The starting design was a 124-residue nanobody set against a bacterial RNA 3'-terminal-phosphate cyclase (ATP). It sat with CDR2 on a helical face of the target and CDR3 alongside a strand. All structures and binding effects described here were computed, and none was measured.

Target sequence: MIRIDGSFGEGGGQIVRTALALSCITGKSFEIYNIRKGRKKPGLRPQHLTGVRAAKAISGAVVKGDALDSTKLSFSPGKVRGGNIASMYRS

Starting nanobody: QVQLVESGGGLVQPGGSLRLSCAASGFTFPPTLMAWFRQAPGKEREGVSWLFVRYSVPTYVDSVKDRFTISRHNANNTVYLQMNMLKPEDTAIYYCAASTEEYYSFREEKFGYWGQGTQVTVSS

A model of the two together, with the target as the first chain:
Amino acid sequence: MIRIDGSFGEGGGQIVRTALALSCITGKSFEIYNIRKGRKKPGLRPQHLTGVRAAKAISGAVVKGDALDSTKLSFSPGKVRGGNIASMYRS
Amino acid sequence: QVQLVESGGGLVQPGGSLRLSCAASGFTFPPTLMAWFRQAPGKEREGVSWLFVRYSVPTYVDSVKDRFTISRHNANNTVYLQMNMLKPEDTAIYYCAASTEEYYSFREEKFGYWGQGTQVTVSS
Repeated sequence: MIRIDGSFGEGGGQIVRTALALSCITGKSFEIYNIRKGRKKPGLRPQHLTGVRAAKAISGAVVKGDALDSTKLSFSPGKVRGGNIASMYRS
Repeated sequence: QVQLVESGGGLVQPGGSLRLSCAASGFTFPPTLMAWFRQAPGKEREGVSWLFVRYSVPTYVDSVKDRFTISRHNANNTVYLQMNMLKPEDTAIYYCAASTEEYYSFREEKFGYWGQGTQVTVSS
């Protein structure tokens, strides 16, 4: 289980994207806490949810906390479908 | 005792490249997270890039994504920051930092080990 502090500055979305990618590549589950704590609108925003749900669809993951405003996210990847991990790393 | 020593800074024209090095010594076990931070004149220090050491997975703030690459040479505990397509707004003192915490945090305050910094100046 990889545990990640989600309260990093303006780059809160980068932490979520990085954790999703890390989980899909390593096959390890992660938990992110305190997502965007201290922001005007804490927790997951629509753009973050789009990324989480895309990663869920690609990886077959079991996900908890994939809801608007959630301050905690748990992601447990399943089997990875061919070719889909590369699209998560596209810049 | 743990020591981080940065090198590779300097003056470069816009569009140019520099490679920063961070030589790490004195760790009993490898750090869990290595990072580059920078502080521009009159601004607070900010994180730029982080490396999950165990997994060799990099991450970047959006402003440097696709221009900067963090990497590590396992044999000599050296972390690099390859900086391409440099812009005047990249001008700053760049610091190498390390964390030994198993709970991963990108926050500056969670990094217990720091270098002295190396100056990068991007100017025509």

Numbering runs sequentially along each chain, without an antibody scheme. In CDR2, Phe52, Tyr55 and Val57 gathered around the target's Leu22, and Thr59 hydrogen-bonded to its Thr18. In CDR3, Tyr104 paired its backbone with the target's Arg3 and Asp5, while Ser105 hydrogen-bonded to Asp5. The binder's Trp50 and Phe106 both leaned on target Phe8, and framework Asp62 formed a salt bridge with target Arg17.

## Mutant 1: F52Y, Y55G, Y104N

With F52Y, Y55G and Y104N, the nanobody ranked far worse than the starting design and had no reliable pose. Glycine removed a ring that had covered the target's Ile2, Leu22, Thr26 and Lys28, and asparagine removed another from Ile2 and Ile4. Losing so much nonpolar surface probably mattered, though the hydroxyl added at position 52 may have contributed.

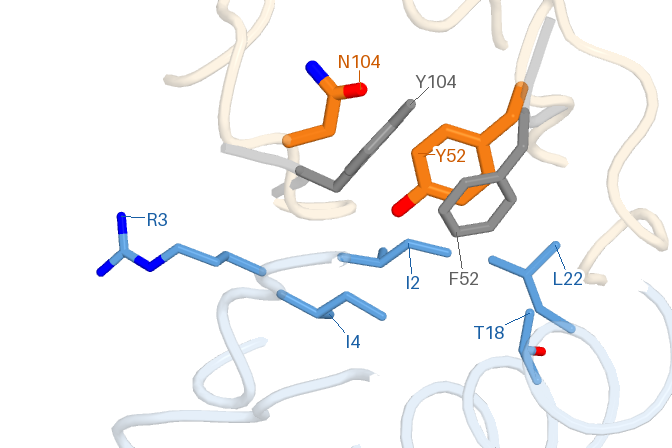
F52Y and Y104N overlaid on the earlier pose near target Ile2, Ile4, Thr18 and Leu22, with old side chains gray, new ones orange and target residues blue. The close-ups each come from a single predicted structure, whose polar contacts are dashed; only those that persist from model to model count as bonds in the text.

## Mutant 2: Y55W, V57H, Y103D

The substitutions Y55W, V57H and Y103D together were predicted to improve binding. Trp55 lay against the target's Ile2, Leu22 and Thr26, and His57 kept valine's contact with Leu22. Tyr103 had rested on target Arg3, Ile4 and Asp5, whereas Asp103 formed a salt bridge with Arg3 and a hydrogen bond to Tyr33.

The charge pair and larger ring may have outweighed Thr59's lost packing on target Thr18, but their shares could not be separated. This mutant became the parent sequence.

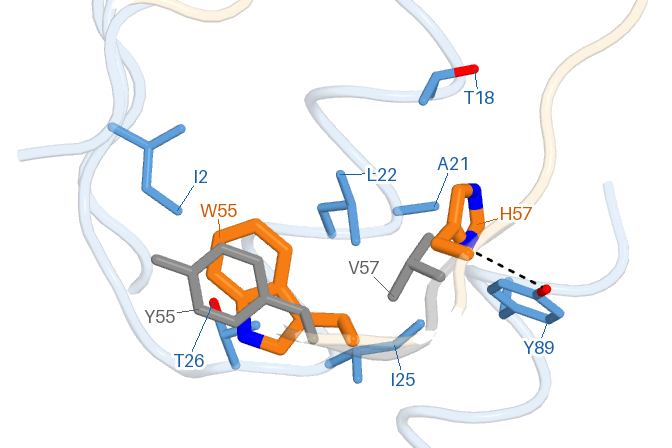
Y55W and V57H beside target Ile2, Ala21, Leu22 and Thr26.

## Mutant 3: Y104F, F106V

Pairing Y104F with F106V greatly reduced predicted binding. No dependable pose emerged. In the parent sequence, Phe106 had touched the target's Phe8 and Ile15, a span that valine may be too short to cover. Phe104 lacked only tyrosine's hydroxyl, but could not be assumed harmless.

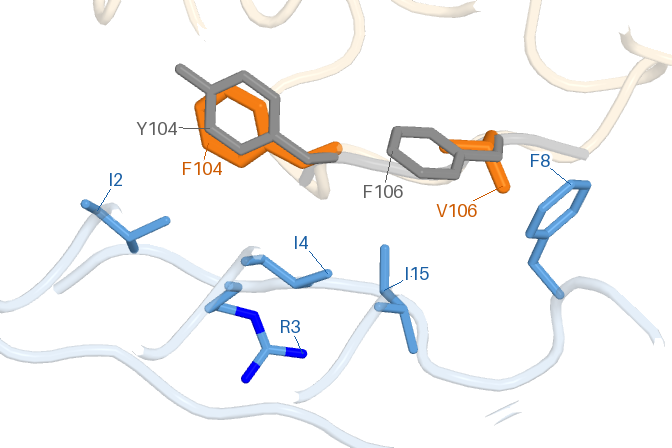
Y104F and F106V overlaid on the earlier pose with target Ile2, Ile4, Phe8 and Ile15.

## Mutant 4: F52Y, D103T, Y104V

The mutant carrying F52Y, D103T and Y104V ranked far worse, and its placement was uncertain. Threonine could not supply the charge that had paired with target Arg3, and valine offered less surface to Ile2 and Ile4. Tyr52 also brought a polar group to a position that had faced the target's Thr18 and Leu22.

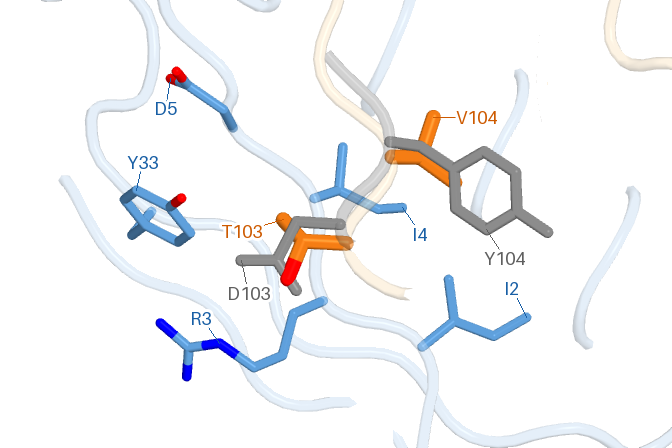
Y104V and D103T near target Ile2, Arg3, Ile4 and Tyr33.

## Mutant 5: F52W, S105R

Predicted affinity decreased sharply with F52W and S105R, and the complex could not be modelled with confidence. Arginine might seem a natural partner for the target's Asp5, but the small Ser105 had already hydrogen-bonded there. Either arginine or the enlarged ring at position 52 may have crowded the interface.

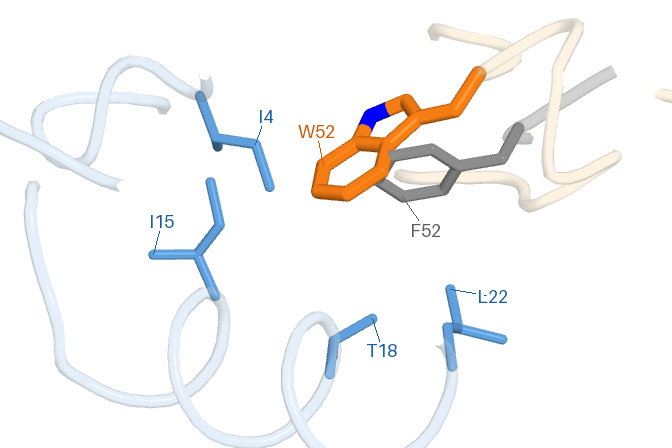
F52W among target Ile4, Ile15, Thr18 and Leu22.

## Mutant 6: D103H, Y104W

Together, D103H and Y104W were predicted to be very harmful. Trp104 reached beyond the target's Ile2 and Ile4 to Ala19, Leu22, Ser23 and Phe30, but the pose shifted. His103 made no lasting contact in place of the salt bridge, Ser105 let go of target Asp5, and Trp55 left Ile2. New contacts with the target's Ile25 and Glu10 evidently did not compensate.

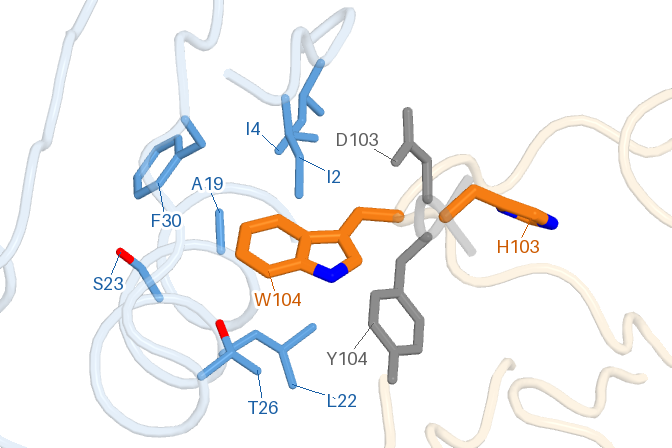
Y104W and D103H, with the old binder overlaid on the new pose, near target Ile2, Ile4, Leu22 and Phe30.

## Mutant 7: W55Y, R107P

W55Y with R107P strongly impaired predicted binding, leaving no trustworthy pose. Tyrosine at position 55 had been compatible with the starting interface, which cast some suspicion on the proline. Arg107 had only grazed the target's Asp5 and Ser7, but proline restricts the backbone and could have distorted CDR3.

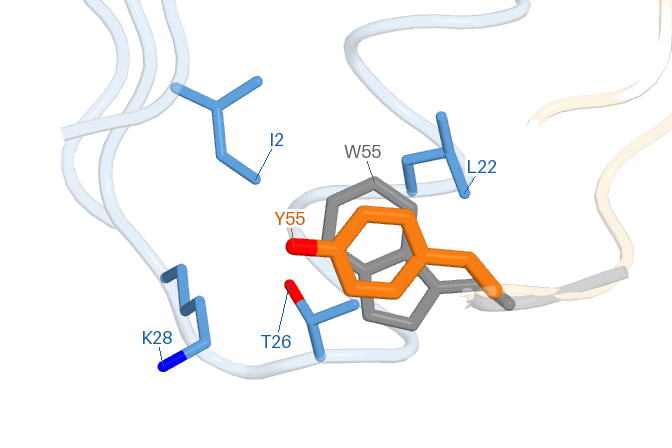
W55Y overlaid on the earlier pose by target Ile2, Leu22, Thr26 and Lys28.

## Mutant 8: F52W, R54Y, D103E

Combining F52W, R54Y and D103E gave a mutant that ranked far worse. With no credible pose, contacts could not explain why. Binder Arg54 had scarcely met target Lys28. Glu103 kept the negative charge, though its extra length may have spoiled the fit to the target's Arg3 and Tyr33, and Trp52 again added bulk by the helix.

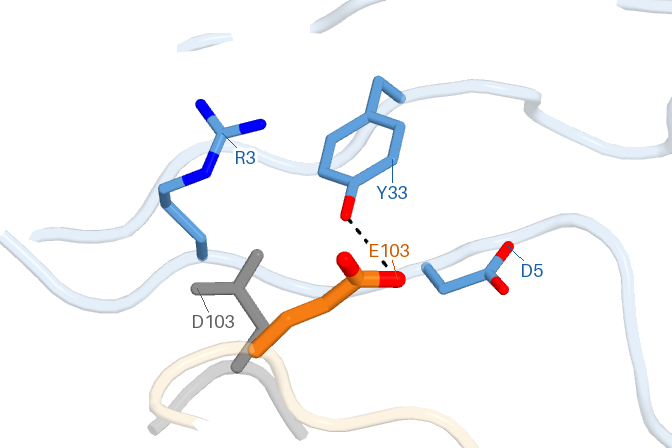
D103E next to target Arg3, Asp5 and Tyr33.

## Mutant 9: T59S, R107N

With T59S and R107N, predicted affinity increased. Thr59 had rested against target Gln14, while Ser59 hydrogen-bonded to both Gln14 and Thr18. Where Arg107 had brushed past, Asn107 hydrogen-bonded to the target's Asp5 and Ser7 and lay against Phe8. His57 also gained target Ala21, although Tyr104 lost its packing on Ile4.

Shorter polar side chains seemed to place their hydrogen-bonding groups better. Both substitutions were carried forward in the new parent sequence.

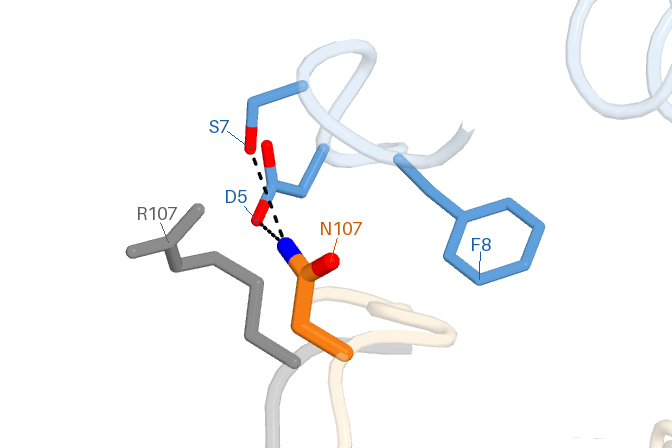
R107N with target Asp5, Ser7 and Phe8.

## Mutant 10: P58S, S59D, S105T

P58S, S59D and S105T were jointly predicted to impair binding severely. The nanobody adopted a different pose, with Asp59 engaging the target's Tyr89 and Arg90 instead of Gln14 and Thr18. Thr105 only skimmed target Gln14, having lost serine's bond to Asp5, and Ser58 made no steady contact. The new salt bridge to Arg90 was apparently a poor exchange for the earlier hydrogen bonds.

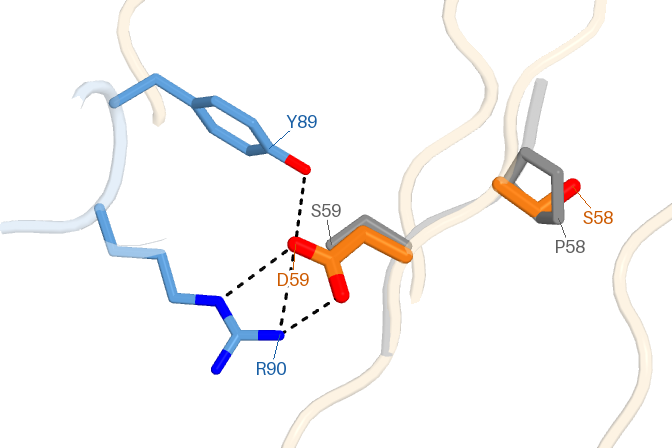
S59D and P58S, with the old binder overlaid on the new pose, near target Tyr89 and Arg90.

## Mutant 11: Y104L, N107L

Two leucines, Y104L and N107L, reduced predicted binding by a wide margin. Leu104 preserved the backbone pairing but no longer rested on target Ile2. Leu107 touched the target's Ser7 and Phe8 but could not reproduce asparagine's hydrogen bonds. The pose shifted, separating His57 from target Ala21 and breaking the bonds from Ser59 and Tyr60 to target Gln14. Backbone pairing alone seemed insufficient to hold the arrangement.

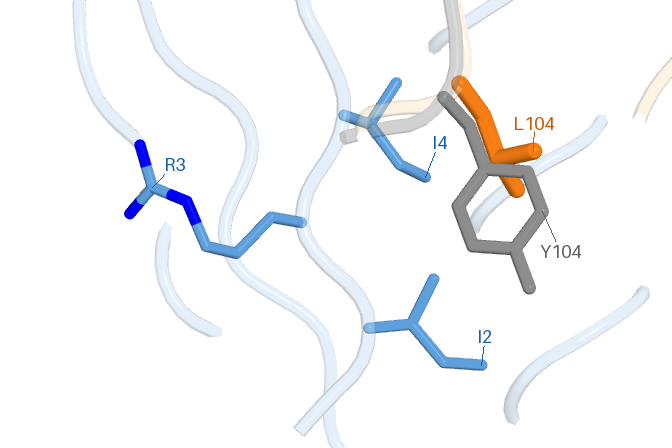
Y104L alongside target Ile2, Arg3 and Ile4.

## Mutant 12: W50H, S59N

The W50H and S59N mutant ranked far below the parent sequence and lacked a convincing pose. Histidine offered target Phe8 a smaller, more polar ring than tryptophan had. Asparagine can form hydrogen bonds, but may have been too long for serine's place between the target's Gln14 and Thr18.

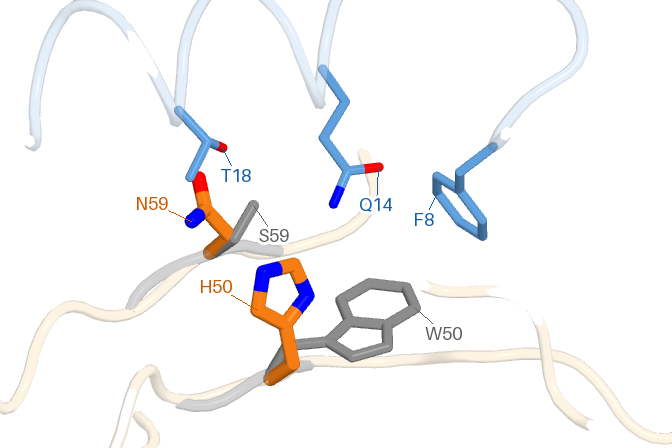
S59N and W50H overlaid on the earlier pose with target Phe8, Gln14 and Thr18.

## Mutant 13: H57Y, Y104D, S105N

After H57Y, Y104D and S105N, predicted affinity decreased steeply and the binding mode was unresolved. Aspartate put a charge where a ring had covered target Ile2, close to the like-charged Asp5. The larger side chains at positions 57 and 105 may also have disturbed contacts with the target's helix and strand.

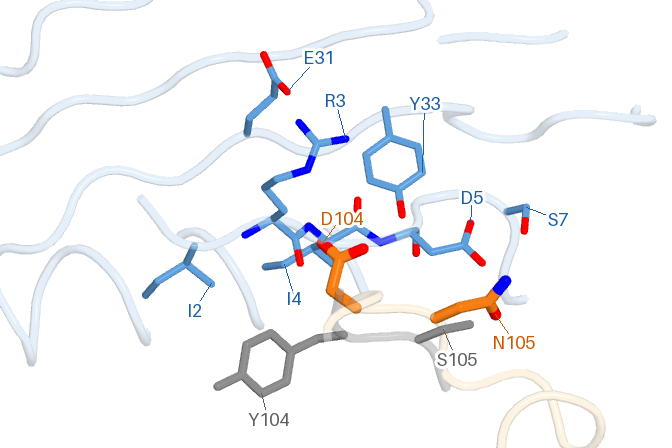
Y104D and S105N overlaid on the earlier pose near target Ile2, Arg3, Ile4 and Asp5.

## Mutant 14: P58Q, S105N

P58Q plus S105N was predicted to be very harmful, with no well-defined pose. Pro58 had hardly touched target Thr18, but its rigidity may have positioned the neighboring His57 and Ser59. Alternatively, Asn105 may have fitted poorly against target Asp5, which would agree with the previous mutant.

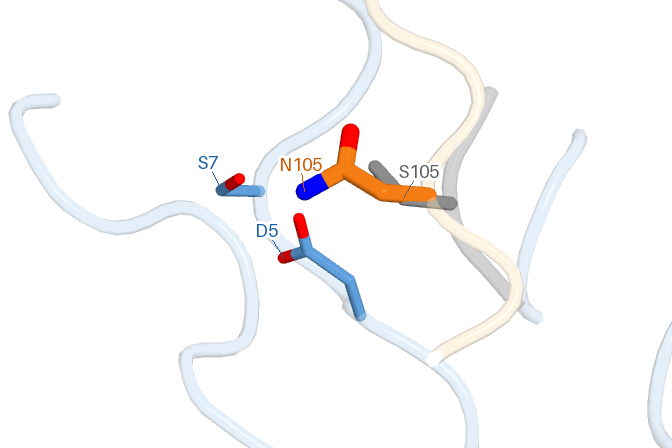
S105N overlaid on the earlier pose beside target Asp5 and Ser7.

## Mutant 15: W50Q, Y104F, S105I

Introducing W50Q, Y104F and S105I made the design rank far worse. No reliable complex was obtained. Glutamine took an aromatic partner from target Phe8, and isoleucine had no hydroxyl for target Asp5. These losses made it impossible to judge Phe104 on its own.

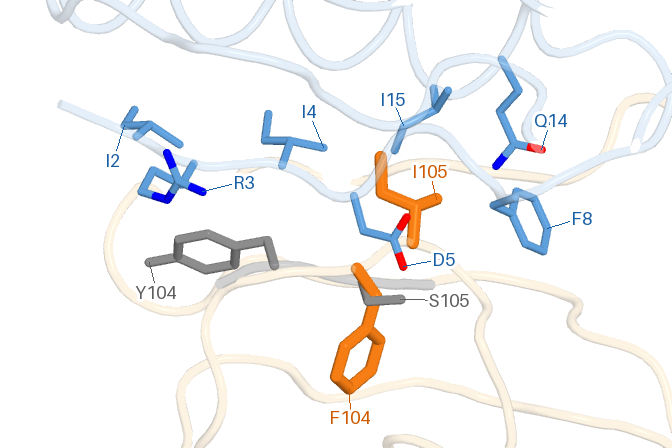
Y104F and S105I overlaid on the earlier pose near target Ile2, Arg3, Asp5 and Phe8.

## Mutant 16: S59A, Y104T, N107W

Under S59A, Y104T and N107W, predicted binding was much reduced and the pose was in doubt. Alanine could not keep serine's bonds to the target's Gln14 and Thr18, and threonine removed the ring from Ile2. Tryptophan was probably too bulky for asparagine's spot beside target Asp5 and Ser7.

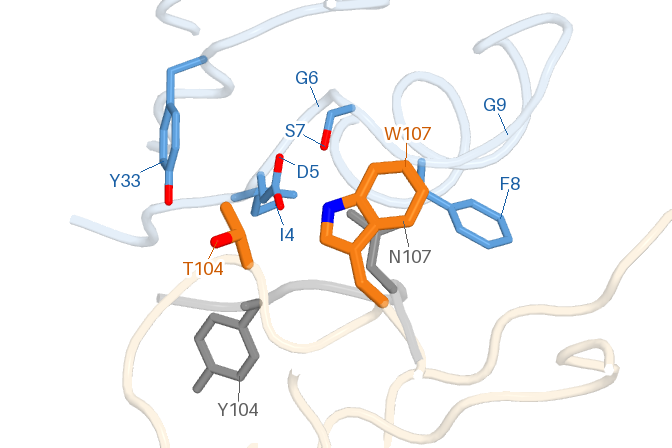
N107W and Y104T overlaid on the earlier pose by target Ile4, Asp5, Ser7 and Phe8.

## What the target wants

The best design was mutant 9, which carried Y55W, V57H, T59S, Y103D and R107N. It ranked far better than the start and had a confidently predicted interface.

Final nanobody: QVQLVESGGGLVQPGGSLRLSCAASGFTFPPTLMAWFRQAPGKEREGVSWLFVRWSHPSYVDSVKDRFTISRHNANNTVYLQMNMLKPEDTAIYYCAASTEEDYSFNEEKFGYWGQGTQVTVSS

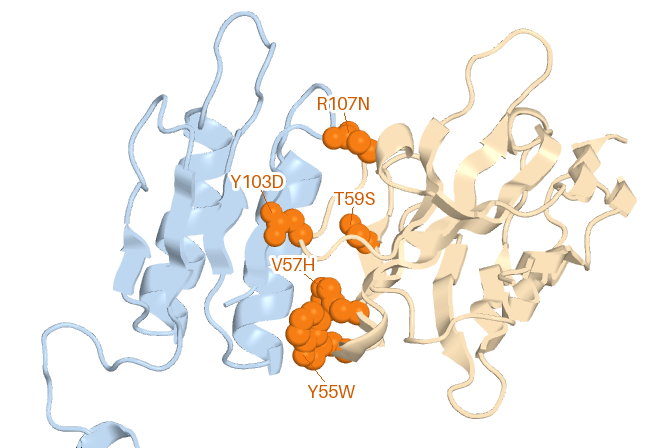
The whole final complex, with the target pale blue, the binder pale orange and side chains that differ from the start as orange spheres.

The predictions favored rings over the target's nonpolar patches: the binder's Phe52, Trp55 and His57 around Leu22, Trp50 and Phe106 against Phe8, and Tyr104 on Ile2 with its backbone paired to the strand. At polar sites they favored short partners: the binder's Asp103 for Arg3 and Tyr33, Ser105 and Asn107 for Asp5, Ser59 for Gln14 and Thr18, and Asp62 for Arg17.

Substitutions always came in groups, so preferences at single positions remained inferences. Still, every mutant that replaced Phe52, Tyr104 or Ser105 ranked far worse, as did the fewer that altered Trp50, Pro58 or Phe106. The predictions argued for keeping these residues, and against enlarging the small hydrogen-bonding side chains or trading their bonds for extra nonpolar contact.